Student: Which surface of the target does this binder cover?

Tutor: The target is a bacterial ACT domain-containing protein. The binder, a 64-residue minibinder, lies along an exposed strand and covers the loop and helix that precede it. Every structure and every effect on binding here is computed by prediction rather than measured.

Student: The target sequence is: MNAGPQDLEVRLPNRPGALADLGQALGSAGVSLEGGGVFTDDECAVAHYLVDDGGAAVDAVVAAGLGPAVVRDVVITRLDQETPGQLGALARLLGDAGVTVLVQYSDHAGKLVLLVSDEDTAVCRNVVDRWERG

The starting binder is: SKRLVVYLNDDEGLTEEEIIKEAFEGIKEYDLESLFENTSYEMSYKRFKDDNGKPIVAVYFRFN

Modelled complex:
């Protein structure tokens, strides 16, 4: 049963070609990247990518010698792209509810992807559900 | 569901006890201990070779 896409976090060496190595490993395993990005901090790069098969993604990353890797469920919603300030408004609602957003990016369909802690997931989904209705 | 994988160098053939010890030392080194808070997990491992032919142990965690 497909429970929806997940976030893949991979720690990469901060060197030329590391992202290409990750992309080739996932592509060879038939895993589609549906959004995300790579961010660096001094000595390492951390990739966050939305994947359609977290198990296959983990296996591919390990076979390529990349990692460590973490796969987590995400919360996905849609913003009205014609209204400025929507991300800030939603972020305020999340903050008021006690939710810390760990990672945020857009998927290839323009949906907002939110990564939160396990303990914040239910509250985050409630806030997002209300946001989508109002 | 949350999952974690770490890998270990297996050049000298790690024992199961060493695999467990080394995996958690790596988890601490990467500052990943918070993944284990307030949850149970299942651990497994597999020996194989990476794309360069180097022997490795992949240690998998599935969190509930």
């Amino acid at each position: 049963m497909n429970a929806g896409p997940q976030d893949l976090e991979v720690r990469l060496p901060n060197r030329p070609g590391a992202l290409a190595d990750l992309g080739q490993a996932l592509g060879s395993a038939g895993v589609s990247l549906e959004g995300g990005g790579v961010f660096t901090d001094d000595e390492c790069a951390v990739a966050h990518y939305l994947v359609d098969d977290g198990g296959a993604a983990v296996d591919a990353v390990v076979a390529a010698g990349l990692g460590p890797a973490v796969v987590r469920d995400v919360v996905i919603t849609r913003l009205d792209q014609e209204t400025p300030g929507q991300l800030g408004a939603l972020a305020r609602l999340l903050g008021d509810a006690g939710v810390t957003v760990l990672v945020q990016y857009s998927d290839h369909a323009g949906k907002l992807v939110l990564l939160v802690s396990d303990e914040d997931t239910a509250v985050c989904r409630n806030v997002v559900d209300r946001w989508e209705r109002g | 569901s949350k999952r974690l994988v770490v890998y270990l160098n297996d050049d000298e053939g790690l024992t199961e006890e060493e695999i467990i010890k080394e995996a958690f030392e790596g988890i601490k080194e990467y500052d990943l201990e918070s993944l284990f808070e307030n949850t149970s997990y299942e651990m497994s491992y597999k020996r194989f070779k990476d794309d360069n032919g180097k022997p490795i142990v992949a240690v998998y965690f599935r969190f509930n």

How do they meet?

Tutor: In the binder's first strand, R3 and V5 pair backbone to backbone with target V71 and A69. Binder Y30, L32 and L35, in the helices, cover target P68 and V70, while the other strands face the target helix around V58 and V62. This design is the current lead until a mutant outranks it.

Student: Is the K2R mutant predicted to bind more tightly or more loosely than the current lead?

Tutor: It is predicted to bind more loosely. Binder K2, in the opening loop, forms a salt bridge with target D118. Arginine keeps the charge, but the mutant has no reliable placement on the target, so contacts cannot explain the loss.

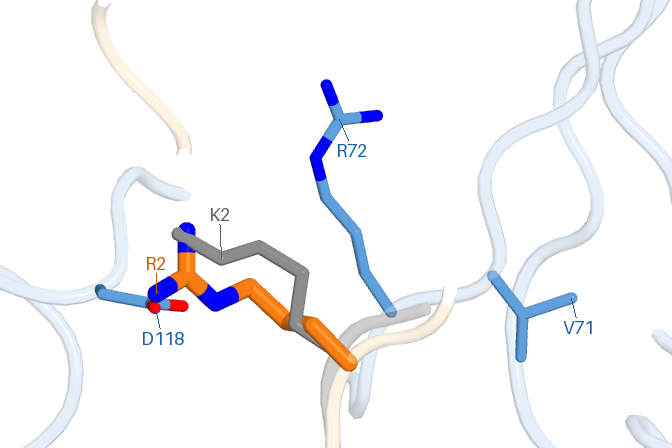
K2R beside target V71, R72 and D118, with the old side chain gray, the new one orange and target residues blue. In every panel, a dashed line is a polar contact in that particular model; the discussion ignores those that don't recur across predictions.

Student: Is weaker binding predicted with L4V and L35I?

Tutor: Yes, weaker binding is predicted. Binder L4, in the first strand, grazes target A69 and V70, and binder L35, in the second helix, rests on that same valine. Both replacements branch closer to the backbone and may fit less well, but the mutant's placement is uncertain and neither change is isolated.

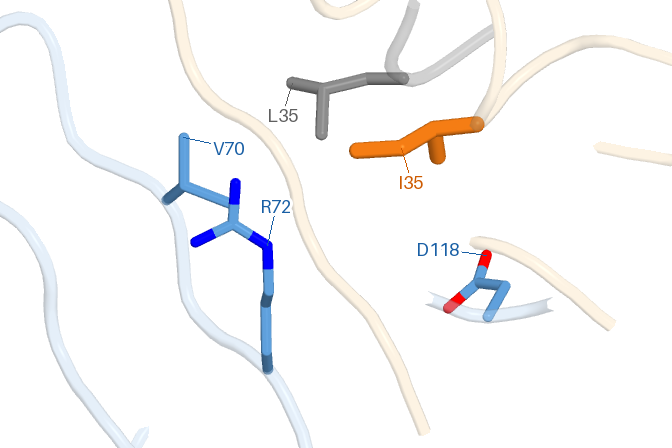
L35I beside target V70, R72 and D118.

Student: If the current lead acquires L32G, which way does predicted binding move?

Tutor: Far downward, most likely. Binder L32, in the second helix, covers target P68, and the mutant yields no dependable complex. Glycine removes that nonpolar cover and may also loosen the helix.

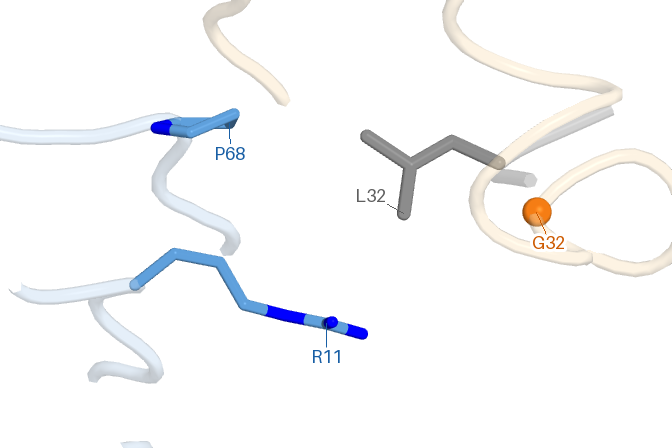
L32G beside target R11 and P68.

Student: True or false: with V5I and Y30M, predicted binding falls below the current lead's.

Tutor: True, and by a wide margin. Binder V5 nestles against target V58, V62 and A69. Binder Y30, in the first helix, touches target P68 and hydrogen-bonds through its backbone to target R11. Crowding by isoleucine or loss of the ring could matter, but there is no trustworthy pose to decide between them.

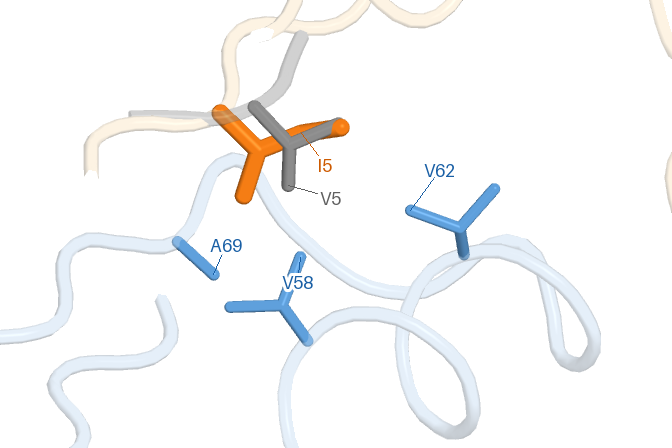
V5I beside target V58, V62 and A69.

Student: With G26I and D51N, is binding predicted to be tighter or looser?

Tutor: It is predicted to be much tighter, and this mutant becomes the current lead. In the binder's first helix, G26 has no steady contact, whereas I26 brushes target P68. In a binder loop, N51 keeps the aspartate's backbone hydrogen bond with target A63 and also settles against that residue.

Elsewhere, binder V6 meets target P68, binder D50 meets target A63, and binder Y60 trades contact with target V58 for a hydrogen bond to target D59. Binder V5 and Y7 lose their packing with target A69 and G67, respectively. Replacing glycine may steady the helix, and removing a charge may help the loop sit closer, but the credit cannot be divided.

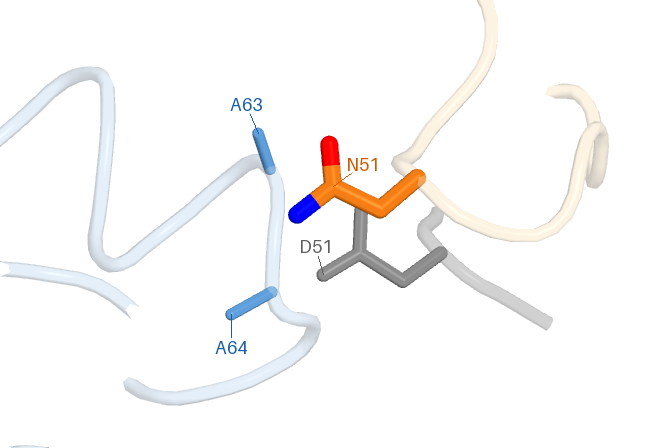
D51N beside target A63 and A64.

Student: Would one expect S1Q with Y30R to bind less well than the current lead?

Tutor: Yes, weaker binding is expected. At the binder's tip, Q1 keeps the backbone hydrogen bonds to target Q6 and D73. Binder R30 still touches target P68 but loses the tyrosine's packing and backbone bond with target R11. A positive side chain plausibly suits that arginine poorly.

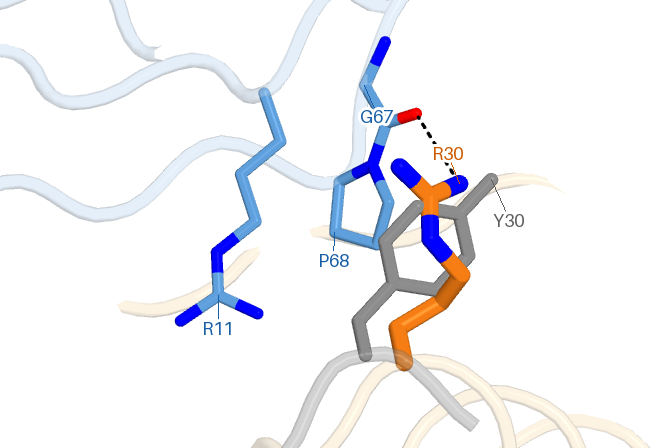
Y30R beside target R11, G67 and P68.

Student: Suppose the current lead acquires A58F. Where does predicted binding go?

Tutor: Steeply downward. Binder A58, in the third strand, only skims target V62, and with phenylalanine no convincing complex emerges. The ring probably needs more room than this position offers.

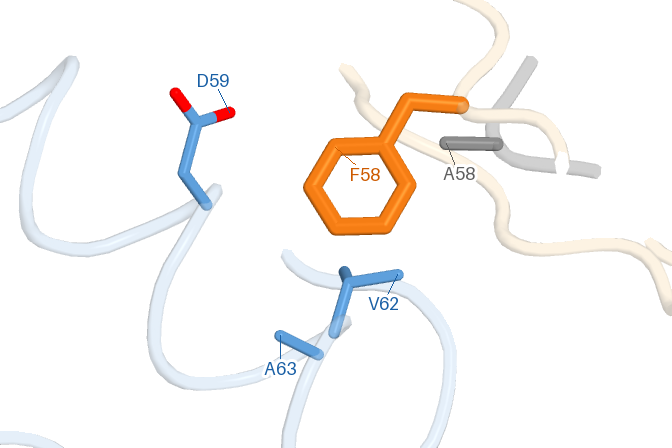
A58F beside target D59, V62 and A63.

Student: True or false: N51S lowers predicted binding.

Tutor: True, it is predicted to bind less well. Binder N51 holds target A63 by packing and a backbone hydrogen bond, while S51 makes no lasting contact. Binder D50 also lets go of that alanine. Serine has the same backbone atoms, so the side chain seems to influence where the loop sits.

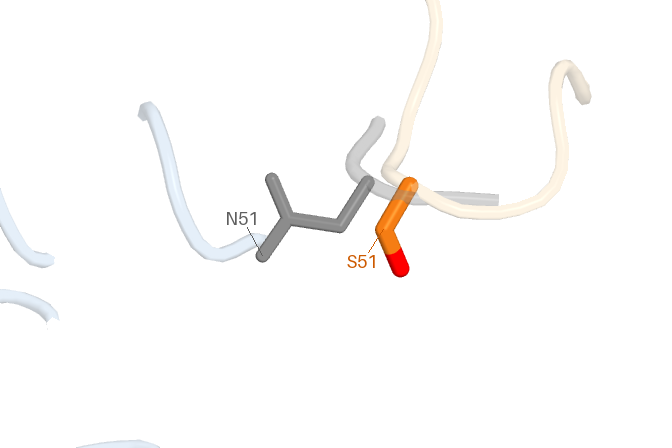
N51S, with the old binder laid onto the new pose and no target residue near enough to draw.

Student: Do L32K and N51I make modelled binding tighter or looser?

Tutor: Modelled binding is much looser. The current lead uses L32 against target P68 and N51 against target A63, but this mutant cannot be placed with confidence. Lysine brings charge to a nonpolar contact, and isoleucine may constrain the loop. Either could contribute.

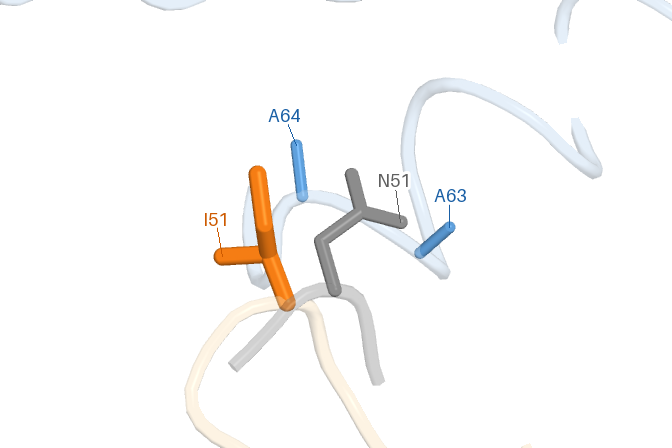
N51I beside target A63 and A64.

Student: Would weaker binding be predicted for K2R with D50L?

Tutor: Yes, far weaker binding is predicted. Binder R2 keeps the salt bridge to target D118 and adds packing there and at target R72. At the end of the binder's second strand, L50 touches target G65 where the aspartate touches target A63. Binder N51 loses its hold on that alanine, and binder Y60 loses its bond to target D59. Those losses may outweigh the packing gained at target V58, V62 and A69.

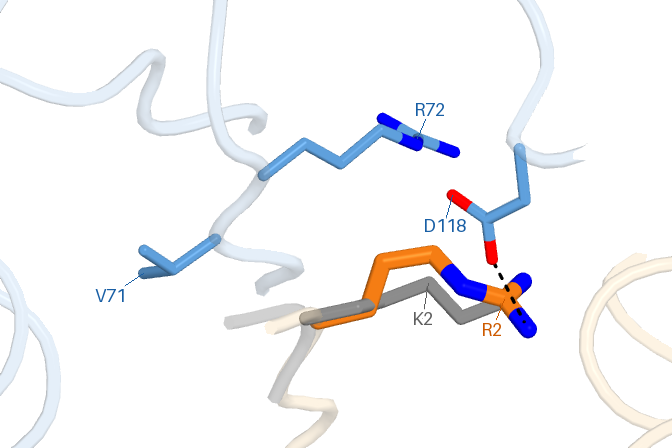
K2R beside target V71, R72 and D118.

Student: If the current lead takes on L35M and N51W, which way does predicted binding move?

Tutor: Downward, most likely. Binder M35 touches target V70 as leucine does. Binder W51 keeps the backbone bond with target A63, but its packing shifts to target Q24, A25 and A64, and binder D50 loses target A63. Reaching more surface need not mean a better fit, though either change could be responsible.

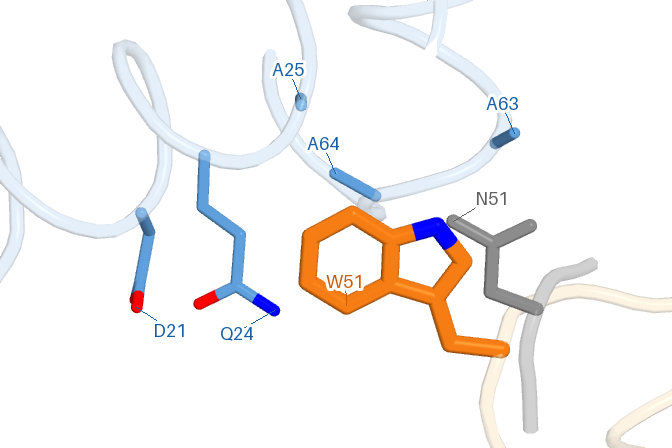
N51W beside target D21, Q24, A25, A63 and A64.

Student: True or false: with K2R and N51I, the binder is predicted to bind less well than the current lead.

Tutor: True, far less well. Binder R2 again bridges to target D118 and leans on target R72. Binder I51 keeps the backbone bond to target A63, but neither it nor binder D50 packs there. That lost fit may matter, although K2R alone also weakens the starting design's predicted binding.

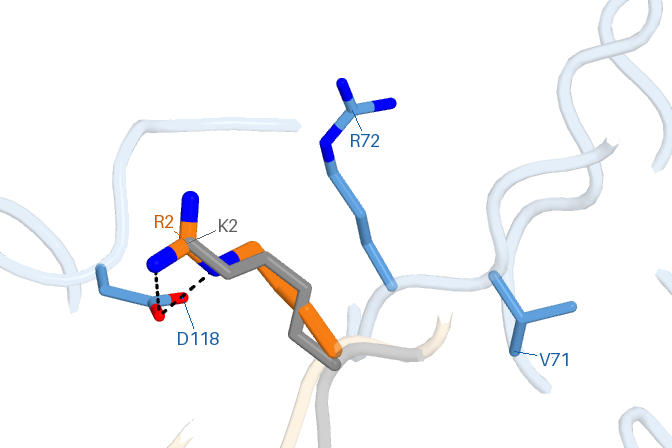
K2R near target V71, R72 and D118.

Student: Is the Y30F mutant predicted to bind more tightly or more loosely?

Tutor: Neither; it is predicted to bind about as well, and the current lead stays. Binder F30 preserves the packing against target R11 and P68 and the backbone bond to that arginine. The tyrosine's hydroxyl appears dispensable.

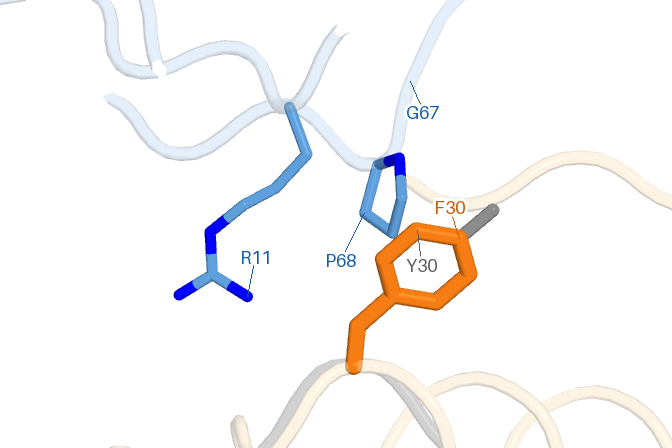
Y30F beside target R11, G67 and P68.

Student: Would one expect I56V to weaken binding?

Tutor: No, comparable binding is expected, and the change is not kept. Binder I56, in the third strand, touches target V62. The shorter valine has no steady contact, but binder A58 moves against that target residue. Binder N51 gains a hydrogen bond to target A63, while binder V6 and D50 lose packing. These shifts may cancel.

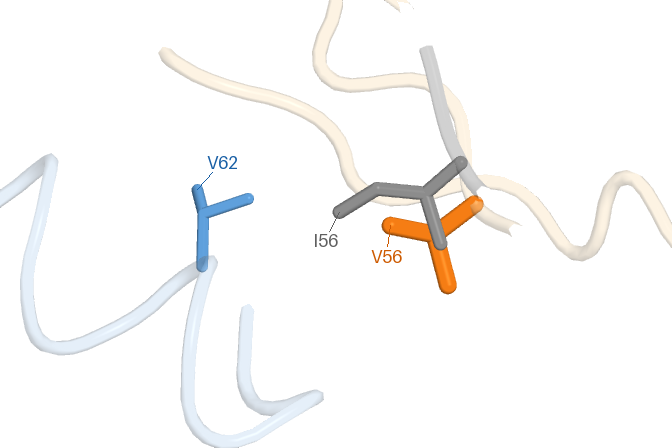
I56V beside target V62.

Student: Suppose the current lead acquires Y60F. Which way does predicted binding move?

Tutor: Probably nowhere, so tyrosine stays. In the binder's third strand, F60 exchanges the hydrogen bond to target D59 for nonpolar contact with target V58 and V62. The binder's first strand gains packing, while its S1, Y30 and L32 give up some contact. Either ring seems acceptable against this helix.

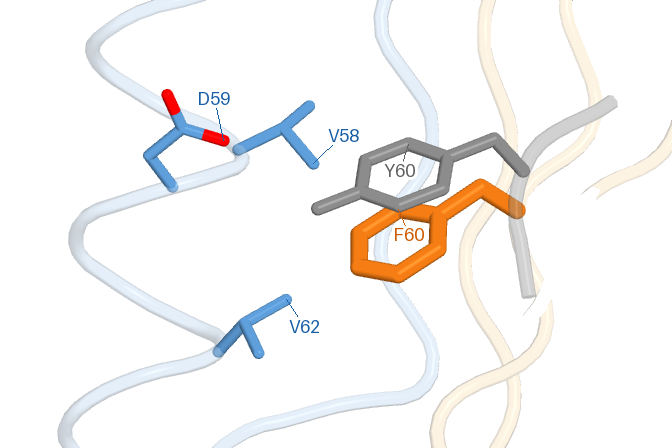
Y60F beside target V58, D59 and V62.

Student: True or false: D50L by itself lowers predicted binding.

Tutor: True, it is predicted to bind less well. Binder L50 again contacts target G65 in place of A63, and binder N51 loses its backbone bond and packing with that alanine. This change alone is thus enough to detach the loop from target A63 in the model, and new packing by binder V5 and Y60 apparently cannot compensate.

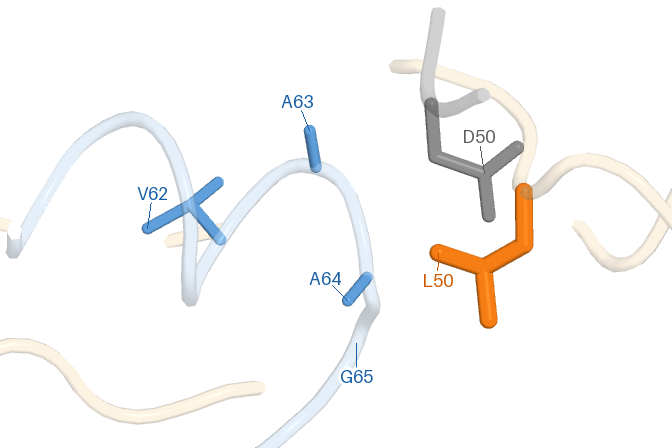
D50L beside target V62, A63, A64 and G65.

Student: With Y7D and F48T, is modelled binding tighter or looser?

Tutor: Modelled binding is tighter, and both changes join the current lead. In the binder's first strand, Y7 lies against target V62, G65 and L66 and hydrogen-bonds to the glycine's backbone, whereas D7 keeps only the valine contact. In its second strand, F48 touches target V62 and A63, whereas T48 has no steady partner.

A salt bridge appears between binder D31 and target R11. Removing the large rings may let the binder settle differently, but the local contacts do not explain the gain, and neither change is tested alone.

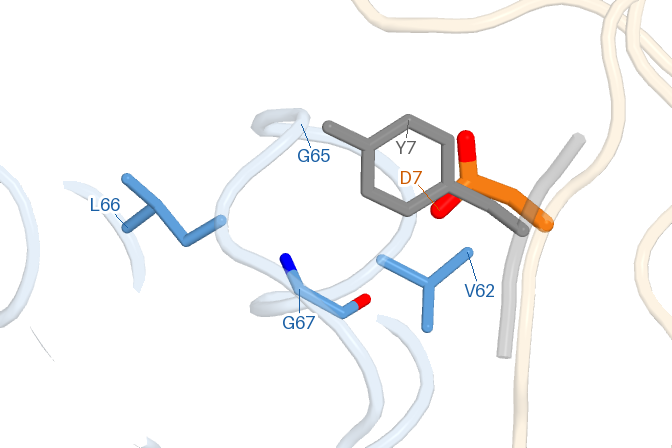
Y7D beside target V62, G65, L66 and G67.

Student: Would the V5S mutant be expected to bind less well than the current lead?

Tutor: No, better binding is expected, and it becomes the current lead. Binder S5 gives up valine's packing with target V58 and V62 but keeps the backbone pairing with target A69. Binder D7 and N51 gain hydrogen bonds to the backbones of target G67 and A63, respectively, and binder Y60 reaches target V58. Binder D31 loses its salt bridge, and binder V6 and D7 lose some packing. A smaller side chain may allow a closer approach, consistent with the poor showing of the mutant containing V5I.

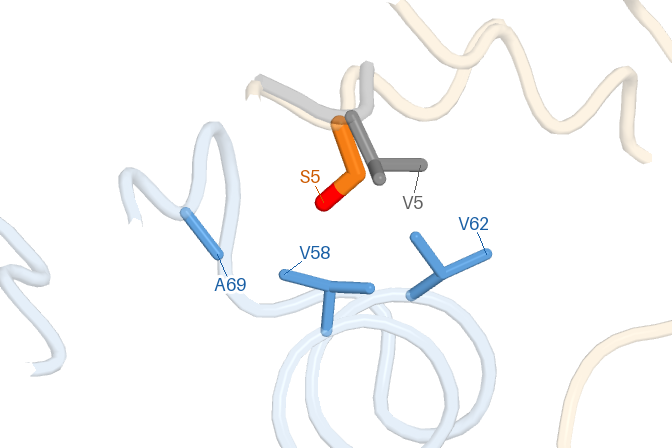
V5S beside target V58, V62 and A69.

Student: If the current lead acquires R3M and Y30R, where does predicted binding go?

Tutor: Far downward, most likely. Binder M3 keeps the strand pairing with target V71 and adds packing there and at target V58. Binder R30 still touches target P68 and forms hydrogen bonds with target R11, but it replaces a ring lying against that arginine with a nearby like charge. Binder E29 and N51 each lose a hydrogen bond, to target R11 and A63 respectively, and binder L32 leaves target V70. Repulsion is a plausible cause, though R3M may share the blame.

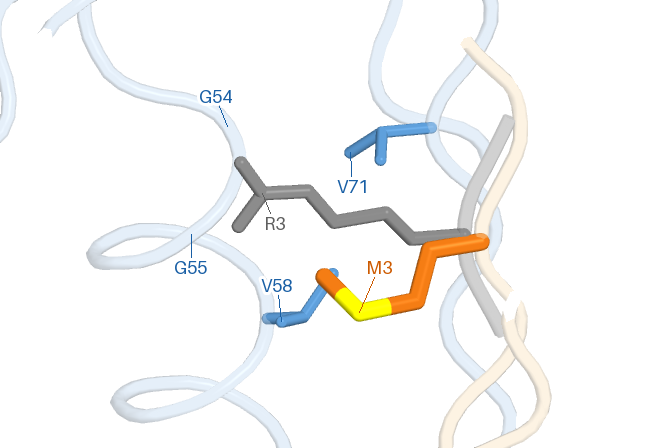
R3M beside target G54, G55, V58 and V71.

Student: Which design ranks highest overall?

Tutor: The one carrying V5S, Y7D, G26I, F48T and D51N, which has a confidently modelled interface and is predicted to bind far better than the start. Its sequence is: SKRLSVDLNDDEGLTEEEIIKEAFEIIKEYDLESLFENTSYEMSYKRTKDNNGKPIVAVYFRFN

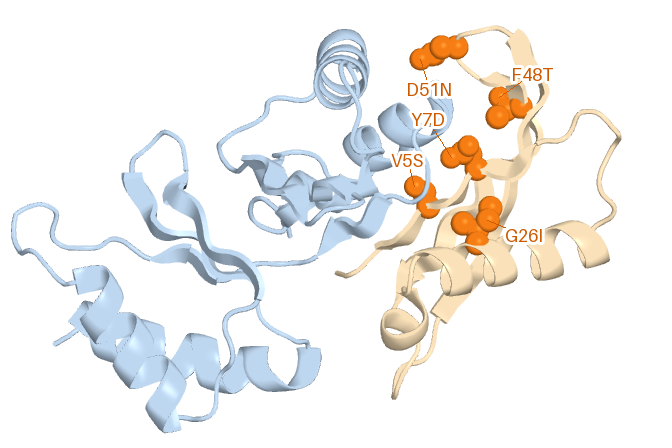
The whole final complex, with the target pale blue, the binder pale orange and side chains that differ from the start as orange spheres.

Student: What does this target want from a binder?

Tutor: The predictions favor backbone pairing from binder positions 3 and 5 to target V71 and A69, with a small side chain such as serine at 5. At binder position 2, they prefer lysine to arginine for the salt bridge with target D118. Over target P68 and V70, they favor nonpolar cover from binder I26, L32, L35 and an aromatic ring at 30, which also lies against target R11.

Along the target helix, they favor binder D50 and N51, which keep the loop against target A63, with alanine at binder position 58 and tyrosine or phenylalanine at 60. Binder D7 and T48 are favored over the large rings, though only as a pair, just as I26 is supported only together with N51.

The predictions disfavor glycine at binder position 32, a bulky ring at 58, and changes at 50 or 51 that loosen the hold on target A63. Arginine at binder position 30 also looks unfavorable, though it is never tested alone. Overall, they favor preserving the backbone hydrogen bonds of the strand and loop over simply adding side-chain contact.